Target, toluene monooxygenase from Alphaproteobacteria (possibly a single domain of it): MDSFPLVINFQGDYGMKVMMVDPDTTTIGEVARIAHDELVGVVVKPLPPGTRLVVRRHTDGQPLDDGKTVAAAGLVFLEAVDIVHG

Starting binder, the heavy-chain and light-chain variable domains of an antibody: VH: EVQLVESGGALVQPGRSLRLSCAASGFTIRKSLMHWVRQAPGKGLEWVSGISSDSGNAGYADSVKGRFTISRDNAKNSLYLQVNSLRAEDTALYYCVKSEVIPLSRHFPHILLAYWGQGTLVTVSS VL: DIVMTQFPLSLPVTPGEPASISCRSSQSLLDSGGNNYLDWYLQKPGQSPQLLIYLASNRDSGVPDRFSGSGSGTDFTLKISRVEAEDVGVYYCMQILSPLTFGQGTRLEIK

This is the structural model for those sequences.
């Protein structure tokens, strides 16, 4: 069950959004995929085939490991991440 | 009816610690996003900390990071704020706050600070 | 951090007259769905804050229709069409897009 708010800044989107995730099961890679599926082809132009998404901590730009859960990546309540193209 | 009742505020010397409590009723605290917000005397509102539903995953304002710990006890339906290494600038009325979540899309909600307790006063003075 | 700046900080009003409170954010609060992540709270004397307006323009349940919110992006306005004695207090704008921050507050008083 989604229980934890993140703030996301998806490249090519207009503005930031709050995203609800399950911090103990949702991985950083899944955050990127969920955002992609909700936004691309709706408010963000379709991405070239093979485009890789990278999730970075907003405050320092540090890339986060796709395989870690949100909690294991050390993200905290209402923390922002940037989701950028490769 | 949602009710939030804070307790544990006191007059303390700098460097001391307190545990603030918030007894919740009318909802299940486990399923709610909860916050602490403080207000220094004669000043504005400052968000202090928030905690996810179901888990203990939390966030903190920079001014309290490393000194304050938010937690909850789902069996007692209660929220806590452990406030350590207190400073004069921590003097404030501390509010327990329950969020409401407004779904805007499947994964992208808005979060309101919908219900507030009456606050518990912490005074840090030498 | 998103800084929320309110104007004016003190607003004396004659009963029955309109009032207008401005809030400016240091970055846009508008998302691609057309939602502005901006809420207004009222703290009446001696009371806890209460939600007044959410998502820039939606009144919370039980809020009189003399209150209205407007604006988009970085500039927002709360209006009271006819101020009543019960409207005195401090009005705060707030945003949640990391970190959660409030404006300084606008203290509305009866002249």
């Amino acid at each position: 069950m989604d229980s934890f708010p993140l703030v996301i800044n998806f490249q090519g989107d207009y503005g930031m959004k709050v995203m609800m995730v399950d911090p103990d099961t949702t991985t950083i890679g899944e955050v990127a995929r969920i955002a992609h599926d909700e936004l691309v082809g709706v408010v963000v132009k379709p991405l070239p085939p093979g485009t890789r998404l990278v999730v970075r901590r907003h405050t320092d730009g540090q890339p986060l490991d796709d395989g870690k859960t949100v909690a294991a990546a050390g993200l905290v309540f209402l923390e922002a991440v940037d989701i950028v193209h490769g | 009816e949602v009710q939030l009742v804070e307790s544990g505020g006191a007059l303390v010397q700098p460097g001391r610690s307190l545990r603030l409590s918030c007894a919740a009723s009318g909802f299940t605290i486990r399923k709610s996003l909860m916050h602490w917000v403080r207000q220094a005397p004669g000043k504005g509102l400052e968000w202090v900390s928030g905690i996810s539903s179901d888990s203990g995953n939390a966030g903190y304002a920079d001014s309290v990071k490393g000194r304050f710990t938010i937690s909850r006890d789902n069996a007692k339906n209660s929220l806590y704020l452990q406030v350590n290494s207190l400073r004069a600038e921590d003097t404030a009325l501390y509010y327990c706050v329950k969020s409401e979540v407004i779904p805007l899309s499947r994964h992208f909600p808005h979060i309101l600070l919908a219900y507030w307790g009456q606050g518990t006063l912490v005074t840090v003075s030498s | 951090d998103i800084v929320m700046t309110q104007f004016p900080l003190s607003l004396p009003v004659t009963p029955g007259e309109p009032a207008s409170i401005s809030c400016r954010s240091s970055q846009s609060l508008l998302d691609s769905g057309g939602n502005n992540y901006l809420d207004w709270y009222l703290q009446k004397p001696g009371q806890s804050p209460q939600l007044l307006i959410y998502l820039a323009s939606n009144r919370d349940s039980g809020v009189p229709d003399r209150f209205s919110g407007s604006g988009s992006g970085t500039d927002f306005t709360l209006k009271i069409s006819r101020v009543e004695a019960e409207d005195v207090g401090v009005y705060y704008c707030m945003q949640i897009l990391s970190p959660l921050t409030f404006g300084q507050g606008t203290r509305l008083e009866i002249k």

The site centres on the target strands bearing Ser3 to Ile8 and Lys17 to Met20, along with helical Glu38 and the loops carrying Tyr14 and Phe77. Heavy-chain CDR-H3 lies against Lys17 to Met20, CDR-H2 meets Ser3 and Phe4, and light-chain CDR-L1 reaches Tyr14. Residues without a chain label belong to the target, and numbering runs sequentially along each chain. All structures and shifts in binding described here are computational predictions rather than experimental observations. Each variant is compared with the incumbent, the best design up to that point.

How is the thermodynamic favourability of binding affected by heavy-chain N57D together with light-chain S32N?

It is predicted to fall sharply. In the incumbent, heavy-chain Asn57 rests against Phe4 and Pro23, while light-chain Ser32 hydrogen-bonds to Asp13 and Lys17, pairs its backbone with Tyr14 and touches Val43. The variant cannot be placed reliably on the target, so its contacts are unknown, and neither the added charge nor the added bulk can be singled out.

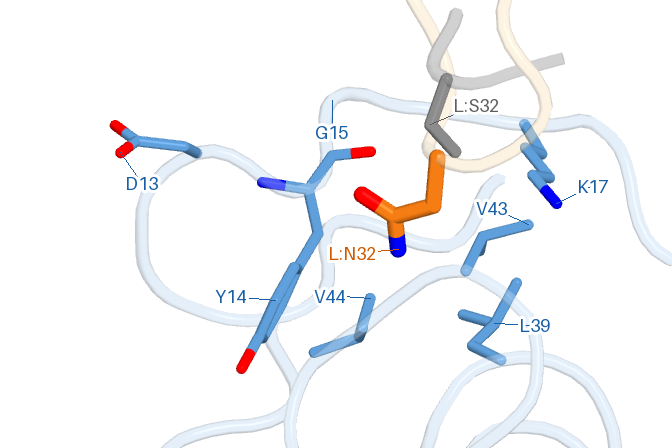
Light-chain S32N near Asp13, Tyr14 and Lys17, with the old side chain gray, the new one orange and target residues blue. Throughout, dashed lines are the polar contacts of just the one model drawn; a bond that most other predictions lack is treated as absent in the text.

Up, down or flat: how does combining heavy-chain A58Y with light-chain D31P affect binding?

Far down, by prediction. Heavy-chain Ala58 forms a backbone hydrogen bond with Phe77, and light-chain Asp31 a salt bridge with Lys17. Proline removes that charge and constrains the loop, while tyrosine needs much more room than alanine. Either could be costly, but no dependable structure emerges to show which.

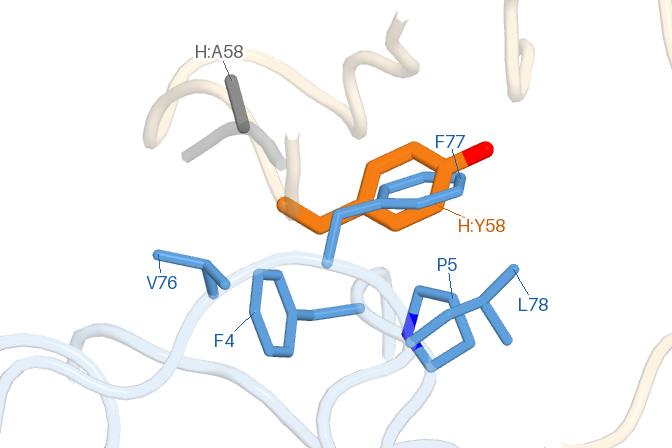
Heavy-chain A58Y near Val76, Phe77 and Leu78, with the variant laid onto the incumbent's pose.

What do heavy-chain S105N and F108D together do to binding?

They are predicted to impair it severely. Heavy-chain Ser105 only grazes Glu38, but heavy-chain Phe108 nestles among Ile8, Lys17, Met19, Glu38 and Leu39. Aspartate would put a negative charge in a largely hydrophobic patch beside a glutamate. That is a plausible cause, although the changes come together and the variant's placement is uncertain.

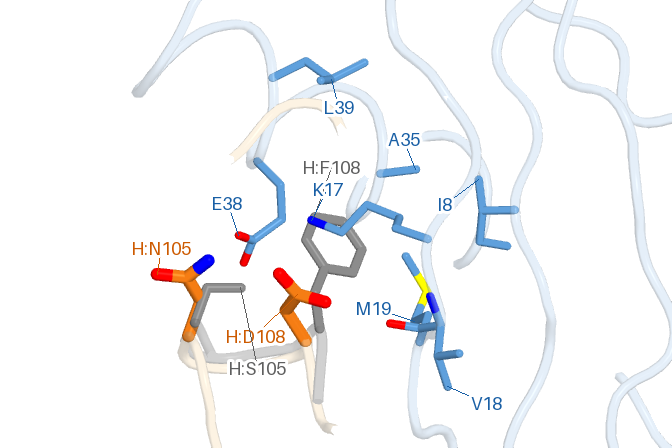
Heavy-chain F108D and S105N with Ile8, Met19, Glu38 and Leu39.

Is the variant with light-chain L30F and L97Y predicted to bind the target more strongly?

No, it is predicted to bind far more weakly. Light-chain Leu30 lies against Tyr14, and light-chain Leu97 against Met16. Rigid aromatic rings may fit poorly at one or both positions, but without a trustworthy bound structure the two effects cannot be separated.

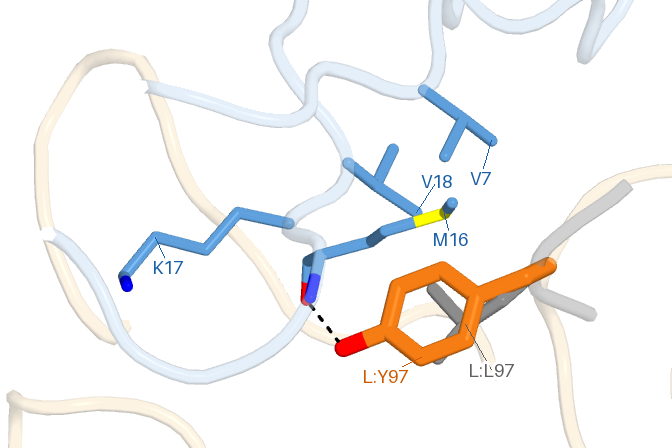
Light-chain L97Y with Val7, Met16, Lys17 and Val18.

If light-chain S32L were the only difference from the incumbent, would binding remain the same?

No, modelled binding would decrease greatly. Light-chain Ser32 sits close to Asp13, Tyr14, Lys17 and Val43, and this change alone leaves the binder without a well-defined position on the target. Leucine is larger and has no hydroxyl, so a reasonable inference is that this snug, partly polar spot cannot take its bulk.

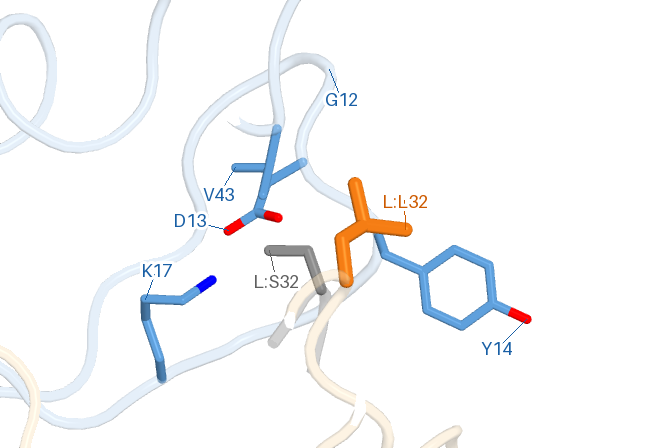
Light-chain S32L with Asp13, Tyr14, Lys17 and Val43.

Would heavy-chain F108Y with light-chain L30Y make a stronger or a weaker candidate for binding the target?

Weaker, the prediction suggests. Heavy-chain Tyr108 gains a hydrogen bond to Glu38 but gives up the phenylalanine's contacts with Ile8 and Leu39. Light-chain Tyr30 still meets Tyr14, though light-chain Ser32 loses its backbone bond to that residue. The new polar contact apparently fails to repay these losses, to which either change may contribute.

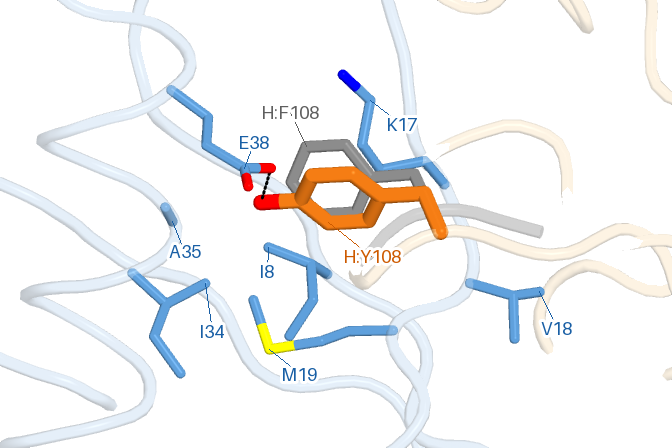
Heavy-chain F108Y with Ile8, Lys17, Met19 and Glu38.

What happens to the thermodynamic favourability of binding with heavy-chain S55Y?

It is computed to drop steeply. Heavy-chain Ser55 just brushes Pro23 and Asp24, whereas the tyrosine lies against Val76 and Glu79, and the binder shifts. Heavy-chain Ile111 picks up Val18, but heavy-chain Leu33 leaves Pro5 and Phe77, and heavy-chain Ser53 loses its backbone pairing with Ser3. The ring seems to win contacts at the rim at the expense of central ones.

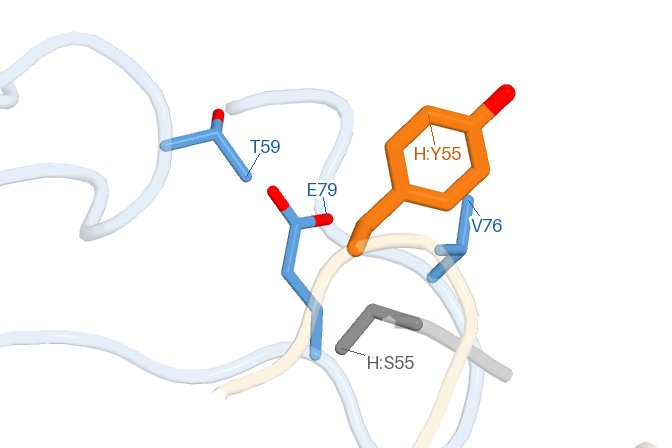
Heavy-chain S55Y near Thr59, Val76 and Glu79, with the old binder laid onto the new pose.

Does binding go up, go down or stay flat with heavy-chain G59L?

Predicted binding goes down a long way. Heavy-chain Gly59 makes only glancing contact with Val76 and Phe77, and the leucine variant yields no reliable complex. Glycine probably suits this position because having no side chain lets the target loop approach, or because of its backbone freedom. Sparse contact need not mean spare room.

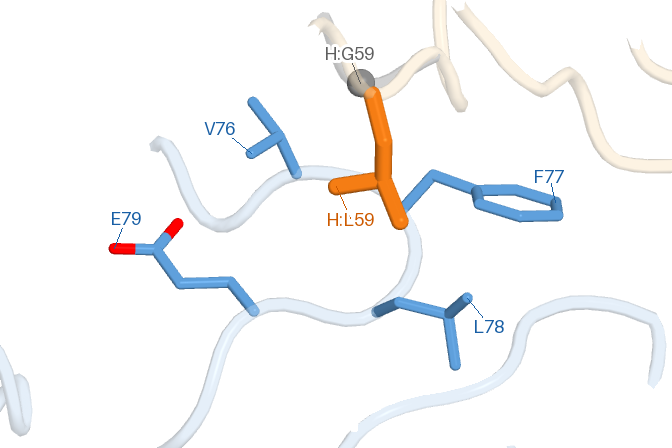
Heavy-chain G59L beside Val76 to Glu79, with the variant laid onto the incumbent's pose.

What effect do heavy-chain L33S and S52D have on binding?

They are expected to weaken it greatly. Heavy-chain Leu33 contacts the hydrophobic trio Pro5, Met20 and Phe77, and heavy-chain Ser52 sits against Phe4. The pair removes nonpolar surface and brings a charge next to an aromatic ring. Both could hurt, though the new arrangement is too uncertain to inspect.

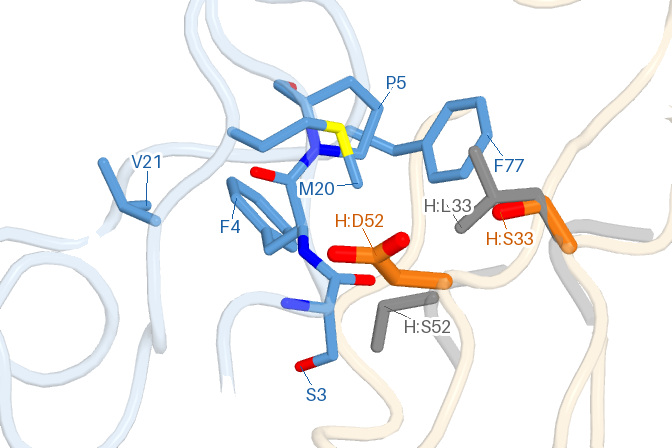
Heavy-chain L33S and S52D near Phe4, Pro5, Met20 and Phe77, with the variant laid onto the incumbent's pose.

Is the heavy-chain D54K variant predicted to bind the target more strongly?

Yes, it is, and it becomes the incumbent, so D54K is carried forward. The aspartate lightly touches Met1 and Ser3, and the lysine holds no consistent contact here, so direct contacts do not explain the gain. Charge may: the site includes Asp2, Asp22 and Asp24, which would repel an aspartate and attract a lysine.

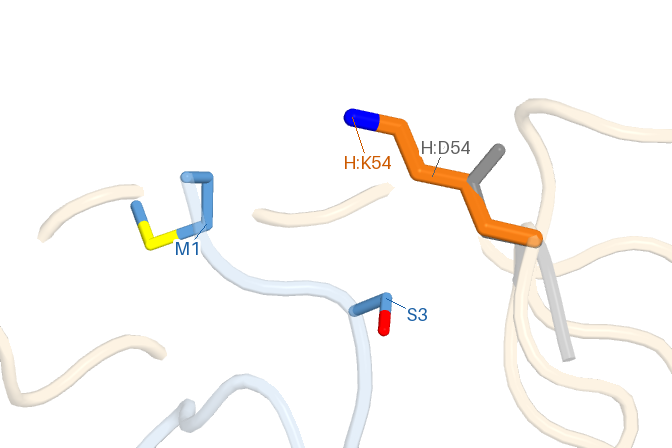
Heavy-chain D54K with Met1 and Ser3.

If light-chain L30F and S32G were the only differences from the incumbent, would binding remain the same?

Yes, it is predicted to stay about level, and the incumbent is kept. Light-chain Phe30 settles against Tyr14, which the leucine only skims in this incumbent, while light-chain Gly32 loses the serine's hydrogen bonds. Elsewhere, gains such as heavy-chain Phe108 touching Ala35 accompany losses such as the bond from heavy-chain Ala58 to Phe77. Small size may matter more than hydrogen bonding at light-chain position 32, unless the phenylalanine is masking a loss.

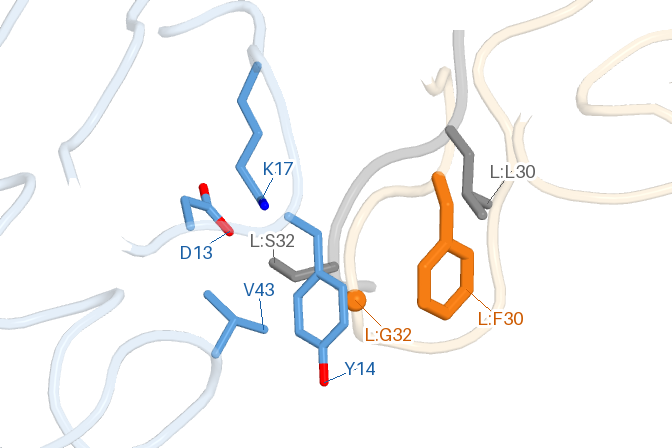
Light-chain S32G and L30F with Asp13, Tyr14, Lys17 and Val43.

Would the variant with heavy-chain L33M and light-chain Y37Q be a stronger or a weaker candidate?

Much weaker, as modelled. Heavy-chain Met33 keeps the leucine's contacts with Pro5 and Met20 and also reaches Phe77. Light-chain Gln37 hydrogen-bonds to the backbone of Met16, which the tyrosine scarcely meets. However, light-chain Asp31 loses its salt bridge, light-chain Ile96 leaves Val18, and heavy-chain Ala58 loses its bond to Phe77. The local gains may come with a poorer overall fit, which cannot be assigned to either change alone.

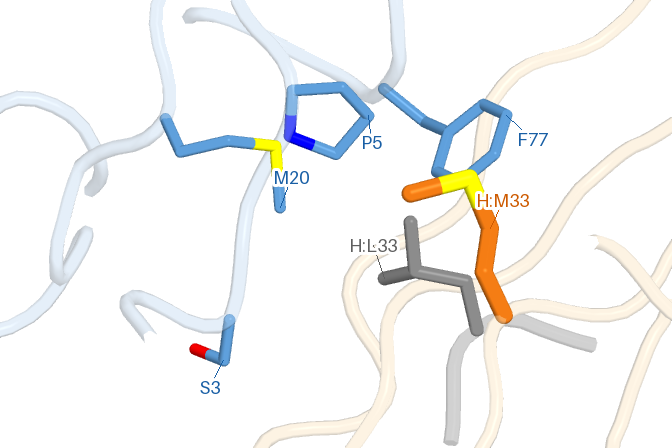
Heavy-chain L33M with Ser3, Pro5, Met20 and Phe77.

How does heavy-chain K54H affect the thermodynamic favourability of binding?

It goes down in the prediction. Histidine makes faint contact with Met1 and Ser3 where lysine has no steady partner, and heavy-chain Leu33 loses touch with Met20. Because histidine is mostly uncharged at neutral pH, the result fits the idea that positive charge helps here.

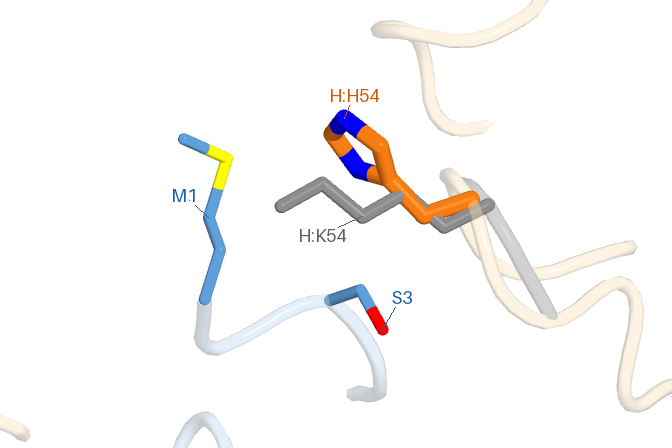
Heavy-chain K54H with Met1 and Ser3.

Up, down or flat: where does heavy-chain S52H take binding?

Sharply down, as computed. The serine touches only Phe4, whereas histidine contacts Ser3, Phe4 and Pro23 and hydrogen-bonds to Ser3. Although further contacts appear elsewhere, heavy-chain Ser53 loses its backbone pairing with Ser3, heavy-chain Asn57 leaves Pro23, and heavy-chain Leu33 leaves Met20. The ring may wedge apart surfaces that serine allows to close.

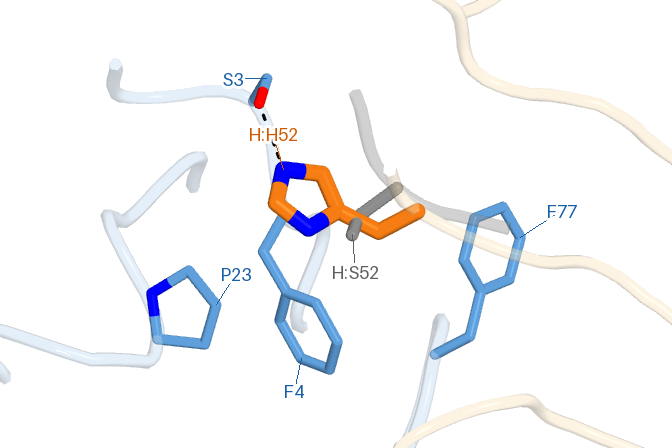
Heavy-chain S52H with Ser3, Phe4, Pro23 and Phe77.

What do light-chain Y37S and L100V do to binding?

They are predicted to impair it. Light-chain Tyr37 grazes Met16 to Val18, while serine makes no lasting contact. Light-chain Leu100 rests on Leu78, which valine hardly reaches. Val18 also loses light-chain Ile96 as a partner and gains heavy-chain Ile111. Shortening both side chains probably loosens the packing, though their separate shares are unknown.

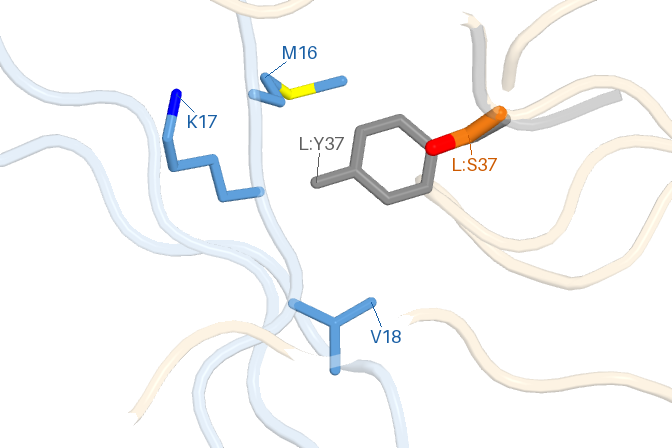
Light-chain Y37S with Met16, Lys17 and Val18.

Is the variant with heavy-chain P109V and light-chain G33S predicted to bind more strongly?

Yes, its modelled binding is stronger, and both changes pass into the new incumbent. Heavy-chain Val109 keeps the proline's contacts with Val18 and Met20 and adds a backbone hydrogen bond with Val18, plausibly because valine has the amide hydrogen that proline lacks. Light-chain Ser33, like the glycine, only brushes Lys17. Heavy-chain Ser105 and heavy-chain His107 gain hydrogen bonds to Glu38, while the heavy-chain Ala58 backbone bond and the light-chain Asp31 salt bridge disappear. The new bonds may outweigh the lost ones, but neither change is tested alone.

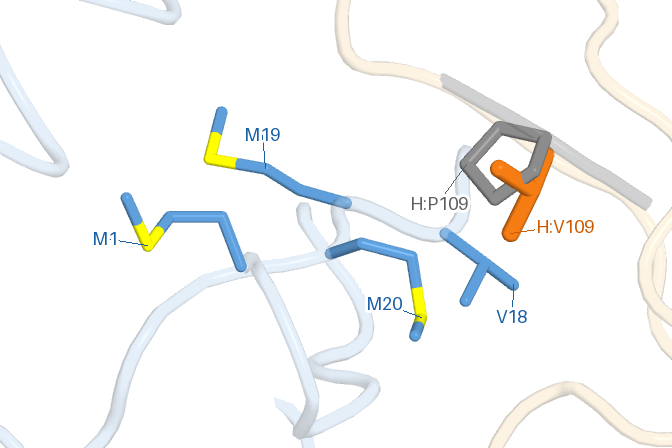
Heavy-chain P109V with Val18, Met19 and Met20.

The best design overall carries heavy-chain D54K, heavy-chain P109V and light-chain G33S, and is predicted to bind far better than the start. Its interface is modelled with confidence, and in this structure heavy-chain Lys54 forms a salt bridge with Asp22, supporting the charge explanation.

Final binder: VH: EVQLVESGGALVQPGRSLRLSCAASGFTIRKSLMHWVRQAPGKGLEWVSGISSKSGNAGYADSVKGRFTISRDNAKNSLYLQVNSLRAEDTALYYCVKSEVIPLSRHFVHILLAYWGQGTLVTVSS VL: DIVMTQFPLSLPVTPGEPASISCRSSQSLLDSSGNNYLDWYLQKPGQSPQLLIYLASNRDSGVPDRFSGSGSGTDFTLKISRVEAEDVGVYYCMQILSPLTFGQGTRLEIK

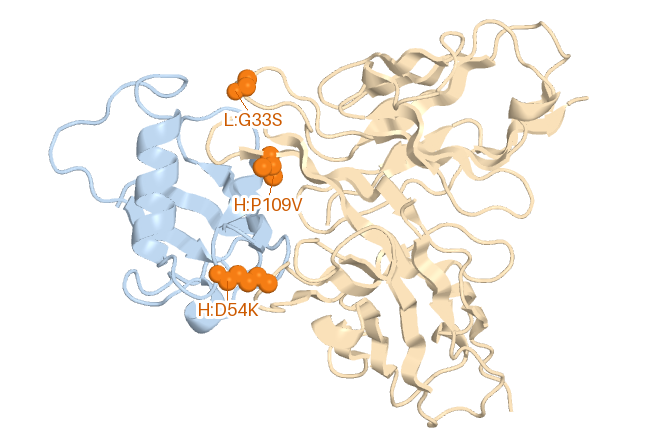
The whole final complex, with the target pale blue, the binder pale orange and side chains that differ from the start as orange spheres.

Against this target, the predictions favour a hydrophobic centre held in register by backbone hydrogen bonds. On the heavy chain, that means phenylalanine at 108 against Ile8, Met19 and Leu39, leucine at 33 against Pro5, Met20 and Phe77, and backbone pairing from positions 53, 107 and 109 to Ser3, Met20 and Val18 respectively. Heavy-chain Val109 is favoured in company with light-chain Ser33. Around this centre, the preferred design offers Glu38 hydrogen bonds from heavy-chain positions 105 and 107, places a positive charge at heavy-chain position 54, and retains light-chain Tyr37 and the light-chain leucines at 97 and 100.

The predictions also favour small residues at heavy-chain positions 52, 55 and 59 and light-chain position 32, where a single bulky replacement is enough to cause a large computed loss. Less directly, paired changes argue against putting aspartate into the hydrophobic contacts. Above all, they caution against gaining side-chain contacts at the cost of the backbone pairing with Ser3.